# Mutational analysis of a minibinder against a DUF3168 domain-containing protein

The target was a DUF3168 domain-containing protein, with the sequence: MSAIVDQSGWLQTRIVGLLKAGATAAADRIYCPVPPAAKFPYVSIGDVQVINQRFECLQGAEYFVTVHAWSRERSKLEIRSLGKQITALLDDADISDGEVSVNTCEIDNSQYIDDPDGNTFHAALTFHVLTD

The starting minibinder had the sequence: SREKERARLMFNYLFAQVKQIKSEVLRKEMRDKVLALLYASGQFSPGELMARQLDLLAQINAIKAAEQ

Predicted complex (target, then binder):
């Protein structure tokens, strides 16, 4: 029946495809979920938060999704470069396809996090997506 | 309502016009202005909202004309 708009599955799949096509340092290691013993560097797609009907003059919905990148290179250059590559591919990107029309896709927040053991570096890049 | 539908169509049109701006800096600025109006849209009467939408459209069109 007619219900709350929820295109979060489409969004996750679309982001995976765009990141694979973008040929980042993670290559095709773009996961949802991460397999055991994943090779570094890799990216994982977090859960999508869906906000419906926040705007009276919008038919679509609002989404927040975090893209996680992981690196074990000795320096932070790889995680910084990977975060920059992901941002360049998705921030201000026209991610619409034949199934879903997207008004905006923009980076909302970027965090670079060091693992306490000093071996693993993590970028958490949150994107705000507004569909039509 | 008809007024809400017209506002919705105009926002979709504004976002589509922003995508046509070639300058990354100006495209992001205008995107942010359209988003800010959308976030604040419940604060305005339909006429006030339409006036603000048309003002943003004029700014976008001026940018696009300058890029020709």
């Amino acid at each position: 029946m007619s219900a709350i708009v929820d295109q979060s599955g489409w969004l996750q799949t679309r982001i995976v495809g765009l990141l694979k096509a973008g040929a980042t340092a993670a290559a095709d290691r773009i996961y949802c979920p991460v397999p055991p013993a994943a090779k570094f560097p890799y990216v994982s797609i977090g859960d999508v938060q869906v906000i419906n009907q926040r705007f009276e003059c919008l038919q679509g919905a609002e989404y927040f999704v975090t893209v996680h990148a992981w690196s074990r290179e000795r320096s932070k250059l790889e995680i910084r470069s990977l975060g920059k590559q992901i941002t360049a591919l998705l921030d201000d990107a026209d991610i619409s396809d034949g199934e879903v029309s997207v008004n905006t896709c923009e980076i909302d927040n970027s965090q670079y996090i060091d693992d306490p053991d000093g071996n693993t570096f993590h970028a958490a890049l949150t994107f705000h997506v507004l569909t039509d | 309502s008809r007024e809400k539908e017209r506002a919705r169509l105009m926002f979709n049109y504004l976002f589509a016009q922003v995508k046509q701006i070639k300058s990354e800096v100006l495209r992001k600025e205008m995107r942010d202005k359209v988003l800010a109006l959308l976030y604040a849209s419940g604060q305005f009467s339909p006429g006030e909202l339409m006036a603000r939408q048309l003002d943003l459209l004029a700014q976008i069109n001026a940018i696009k004309a300058a890029e020709q």

Structures and effects on binding alike came from a computer model's assessment of the interface, and none was measured.

1. The first mutant combined K19R in helix 1 with L38F in helix 2 and scored below the starting design. Arg19 lost the salt bridge that Lys19 had made with target Asp94, and its hydrogen bond moved from the backbone of target Val102 to that of Asp94's fellow interface residue Asn103. Phe38 kept the leucine's contact with target Phe55 and also reached Cys57, Leu58 and Leu130, while binder Arg8 gained a salt bridge to target Asp132. The lost ion pair or the bulkier ring may have outweighed these gains, but the two mutations were not separated.

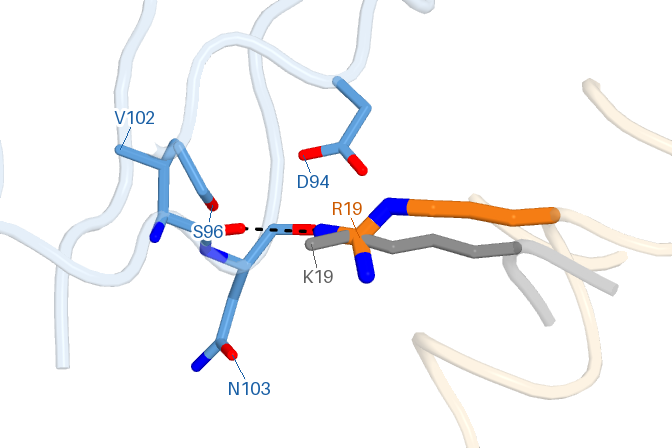
K19R beside target Asp94, Ser96, Val102 and Asn103, with the old side chain in gray, the new one in orange and target residues in blue. Throughout, dashed lines are the polar contacts of just the one model drawn; the text goes by what most predictions agree on, which may be fewer bonds.

2. N12R, in helix 1, left predicted binding about the same, and the starting design was retained. Asn12 had hydrogen-bonded to target Asn103 and Asp132, whereas Arg12 formed a salt bridge with Asp132, as did binder Arg8. Binder Lys19 meanwhile lost its hold on target Asp94 and Val102, so gains and losses may have cancelled.

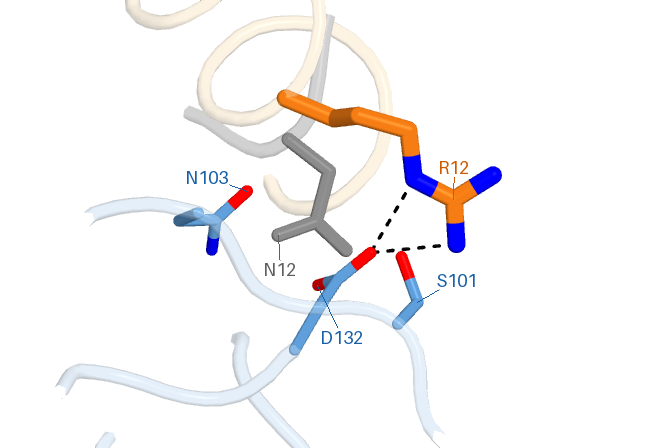
N12R with target Ser101, Asn103 and Asp132.

3. The calculation favored E24K, a charge reversal in helix 2, and this mutant became the best design so far. Both glutamate and lysine only grazed target Asp92. Nearby, binder Lys28 left target Asp91 and Asp92 for a salt bridge with Glu106, and binder Asn12 settled against target Asp132. Since residue 24 gained no contact itself, the benefit plausibly came from placing a positive charge near an acidic patch.

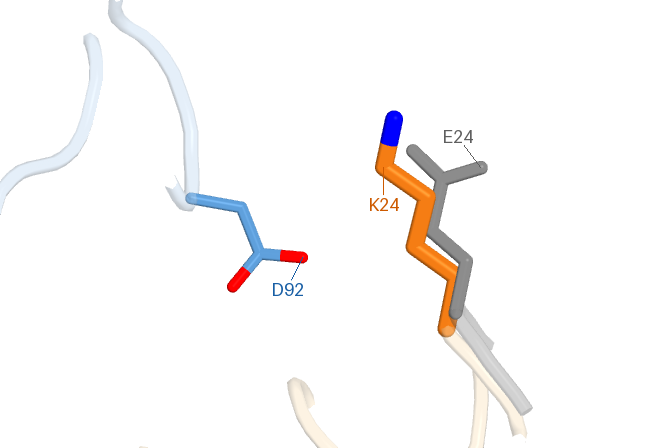
E24K near target Asp92.

4. With F15I in helix 1 and Y39D in helix 2, predicted binding was far weaker than for the best design so far. Phe15 had rested on target Asn103, Thr104 and Leu130, while Tyr39 had lain against target Arg54 and Phe55 and hydrogen-bonded to Glu62. The mutant could not be placed reliably, so its contacts were unknown. Losing two aromatic surfaces and bringing a carboxylate toward Glu62 were both possible causes.

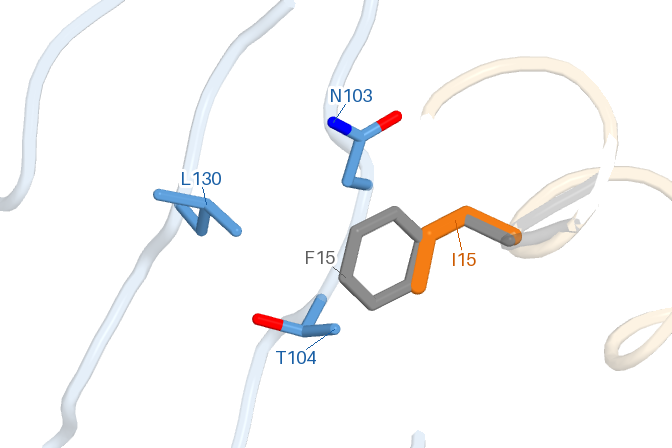
F15I laid onto the earlier design's pose, with target Asn103, Thr104 and Leu130.

5. The helix 1 pair F11L and N12R was predicted to stabilize the complex, and both mutations were carried forward with E24K. Phe11 had touched target Cys57 alone, whereas Leu11 also reached Leu58. Arg12 replaced the asparagine's hydrogen bonds with a salt bridge to target Asp132, and binder Leu38 gained contact with target Leu130. The earlier neutral result for N12R hinted that a better fit of leucine against the loop mattered, although that test lacked E24K and F11L was never tried alone.

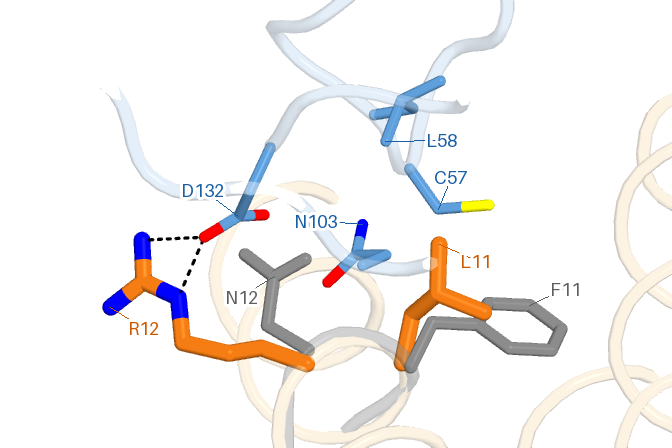
N12R and F11L with target Cys57, Leu58, Asn103 and Asp132.

6. R8Q, in helix 1, made the design less likely to bind, by the model, and was not kept. Arg8 had stretched across target Cys57 and Gln59, but Gln8 met only Cys57. The shorter, neutral side chain apparently gave up part of the loop without adding anything in return.

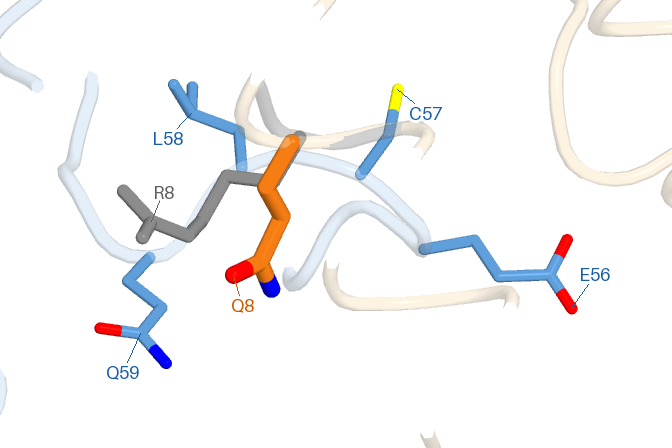
R8Q with target Glu56, Cys57, Leu58 and Gln59.

7. The K4R mutant, altered near the start of helix 1, scored about level with the best design so far and did not replace it. Lysine and arginine both lay against target Glu56, with no salt bridge in this background. One long, basic side chain seemed to serve as well as the other.

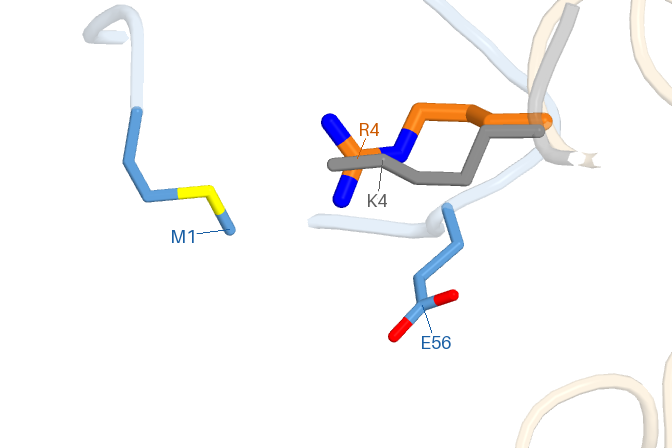
K4R with target Met1 and Glu56.

8. Together, K4E and F15V in helix 1 were strongly disfavored by the calculation. Lys4 had contacted target Glu56, and Phe15 had covered target Asn103, Thr104 and Leu130, but the model found no dependable arrangement for the mutant. Glu4 may have repelled Glu56, and valine was probably too small to replace the ring. As in mutant 4, the effect of shrinking residue 15 could not be isolated.

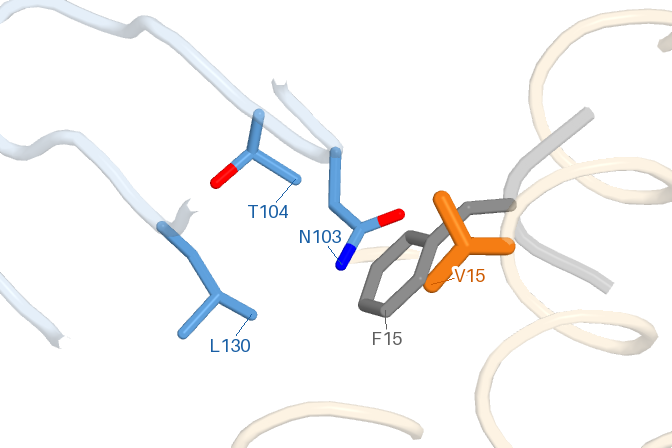
F15V with target Asn103, Thr104 and Leu130.

9. A7V, in helix 1, weakened predicted binding and was discarded. Ala7 had only brushed target Cys57, whereas Val7 packed against it, and binder Lys4 lost contact with target Glu56. The branched side chain may have shifted the way the helix met this loop, so that one contact was gained at the expense of another.

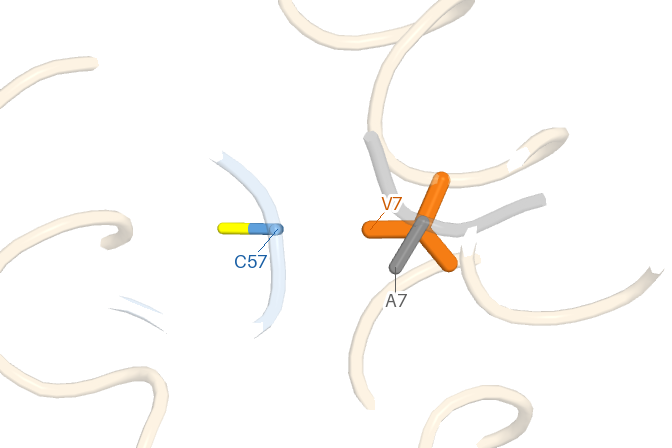
A7V beside target Cys57.

10. A mutant carrying K4I in helix 1 scored above the best design so far and took its place. Ile4 lay against target Glu56 just as Lys4 had, so the contacts alone did not explain the difference. A compact, nonpolar side chain may have fitted the aliphatic part of the glutamate with less loss of flexibility on binding.

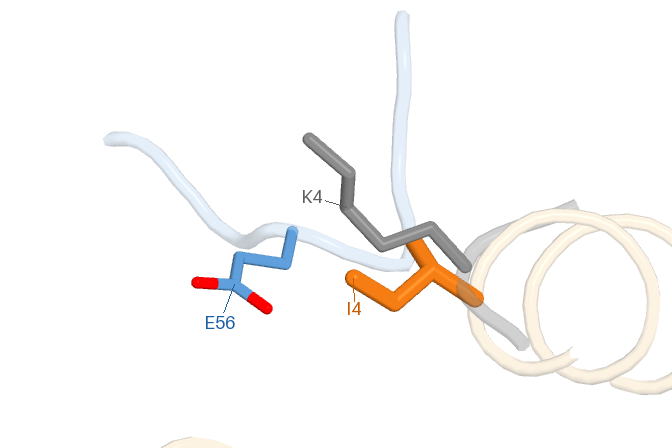
K4I beside target Glu56.

11. F15W, in helix 1, was predicted to destabilize the complex, and phenylalanine was retained. Trp15 covered the same target residues as Phe15, namely Asn103, Thr104 and Leu130. With no change in partners to account for the result, one possibility was that the larger indole fitted these strands less well.

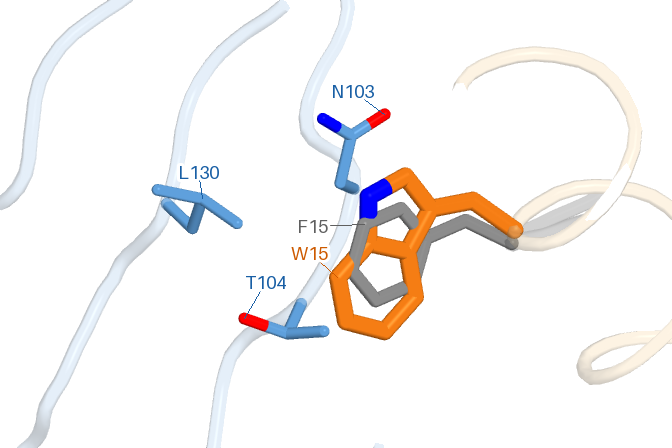
F15W with target Asn103, Thr104 and Leu130.

12. Combining L38V and S41R in helix 2 gave a mutant that scored far below the best design so far. Leu38 had spanned target Phe55, Leu58 and Leu130, but Val38 reached only Phe55. Ser41 had made glancing contact with target Phe55 and Cys57, and Arg41 did so only with Glu56. Binder Ile4 lost target Glu56, while binder Leu35 gained target Thr104. Poorer filling of the hydrophobic patch was a likely cause, though the arginine may have contributed.

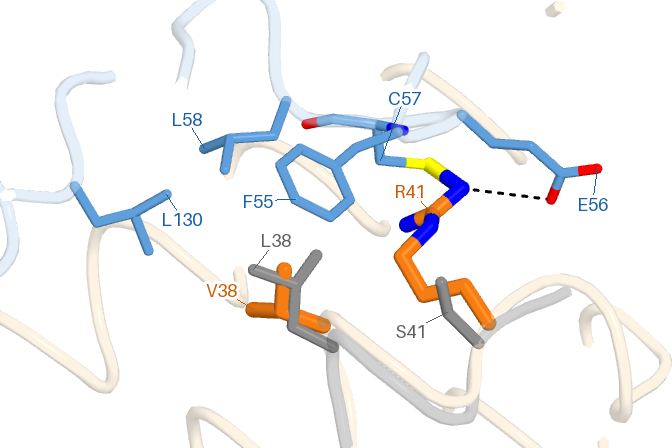
L38V and S41R with target Phe55, Glu56, Cys57, Leu58 and Leu130.

13. I4A in helix 1, paired with S41D in helix 2, made binding much less likely, by the model. Ala4 merely skimmed target Glu56 and Cys57 where Ile4 had packed against Glu56, and binder Leu11 lost target Leu58. Asp41 engaged target Phe55 and Glu56 more closely than the serine had and hydrogen-bonded to the Glu56 backbone, but it also brought two negative charges together. Repulsion, lost packing or both may have outweighed the new bond.

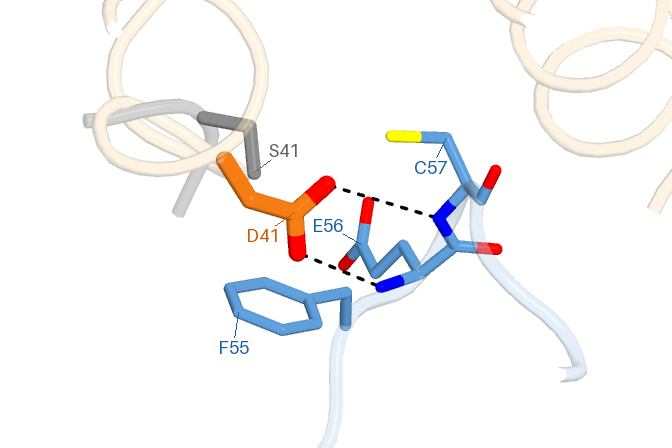
S41D with target Phe55, Glu56 and Cys57.

14. The single helix 2 mutation L38A greatly weakened predicted binding and was rejected. Leucine's packing with target Phe55, Leu58 and Leu130 gave way to marginal contact with Phe55 and Cys57, and binder Ile4 again lost target Glu56. Shortening residue 38 was thus enough for a large penalty, suggesting that the leucine anchored the binder on this nonpolar patch.

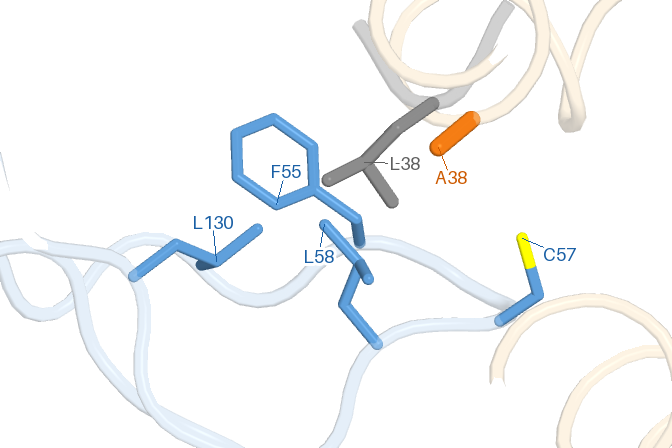
L38A with target Phe55, Cys57, Leu58 and Leu130.

15. Q20K, in helix 1, was neither favored nor disfavored by the calculation and was not adopted. Neither glutamine nor lysine made a persistent contact with the target. Extra positive charge appeared to offer little at this position.

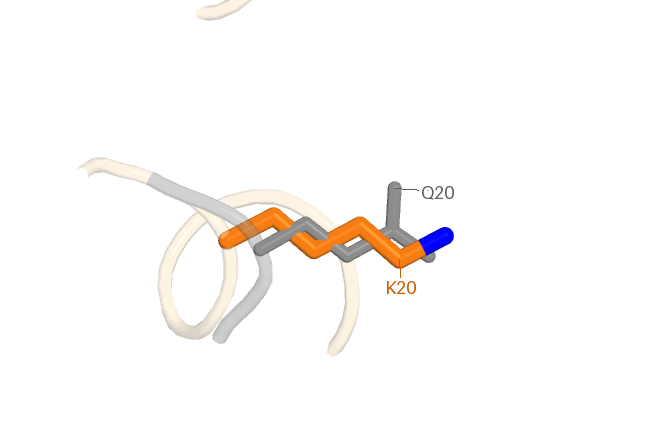
Q20K, with no target residue close enough to be drawn.

16. After R31V in helix 2, predicted binding was weaker than for the best design so far. Val31 preserved the arginine's packing against target Thr104 and Glu106 but lost its salt bridges to Asp92 and Glu106. This pointed to the charge and reach of Arg31 as its useful features, and it stayed in place.

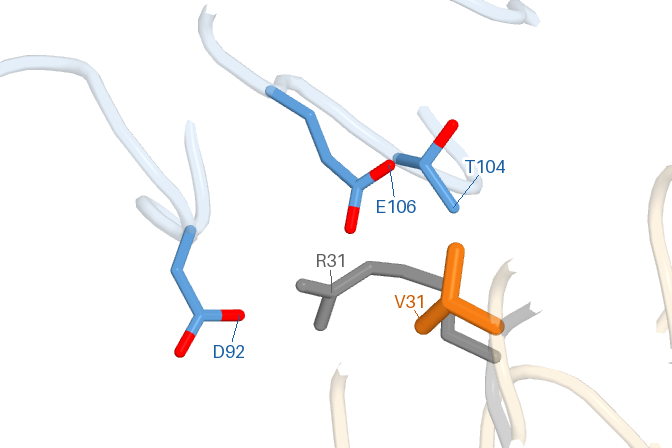
R31V with target Asp92, Thr104 and Glu106.

17. The helix 1 mutant R8T scored on a par with the best design so far, which was left unchanged. Arg8 had contacted target Cys57 and Gln59, with a hydrogen bond to the latter. Thr8 gave up Gln59 but stayed against Cys57 and hydrogen-bonded to its backbone. That bond may have supplied the compensation that glutamine lacked in mutant 6.

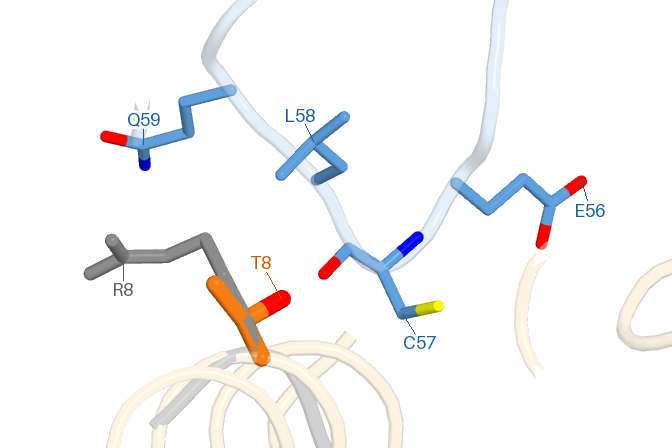
R8T with target Glu56, Cys57, Leu58 and Gln59.

The best design overall was mutant 10, which carried K4I, F11L, N12R and E24K. It scored far above the starting design, and its interface was predicted with confidence.

Its sequence was: SREIERARLMLRYLFAQVKQIKSKVLRKEMRDKVLALLYASGQFSPGELMARQLDLLAQINAIKAAEQ

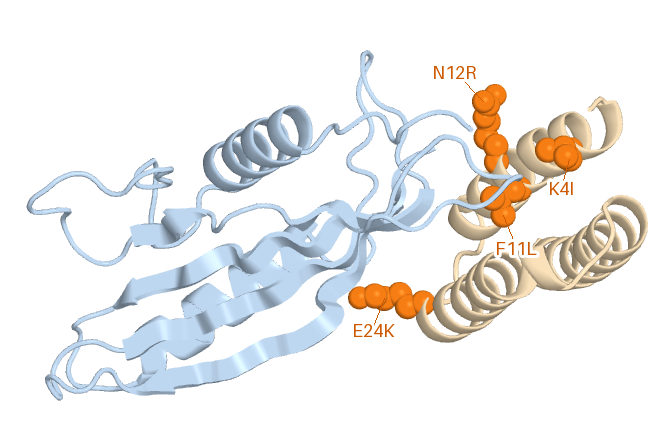
The whole final complex, with the target in pale blue, the binder in pale orange and the side chains that differ from the start as orange spheres.

Overall, the predictions favored a binder that covered the target's Phe55 to Gln59 loop and nearby strands with nonpolar side chains of well-matched size. Binder Leu38, against target Phe55, Leu58 and Leu130, had the clearest support. Binder Phe15, over target Asn103, Thr104 and Leu130, was preferred to tryptophan, and both double mutants that shrank it fared far worse. Along the loop, the model favored isoleucine at binder position 4, alanine at 7 and, alongside Arg12, leucine at 11, while position 8 accepted arginine or threonine. Binder Tyr39 packed against target Phe55 and hydrogen-bonded to Glu62, though it was never mutated alone.

Around this core, the predictions favored basic residues near the target's carboxylates. Binder Arg31 bridged target Asp92 and Glu106, and binder Arg12, Lys19, Arg27 and Lys28 paired with target Asp132, Asp94, Asp92 and Glu106, respectively. Lysine was also preferred to glutamate at binder position 24. The calculations argued against shortening Leu38, resizing Phe15, putting valine at position 7 or 31, or putting glutamine at position 8. Less certainly, since the evidence came only from double mutants, they also argued against acidic side chains facing target Glu56 or Glu62.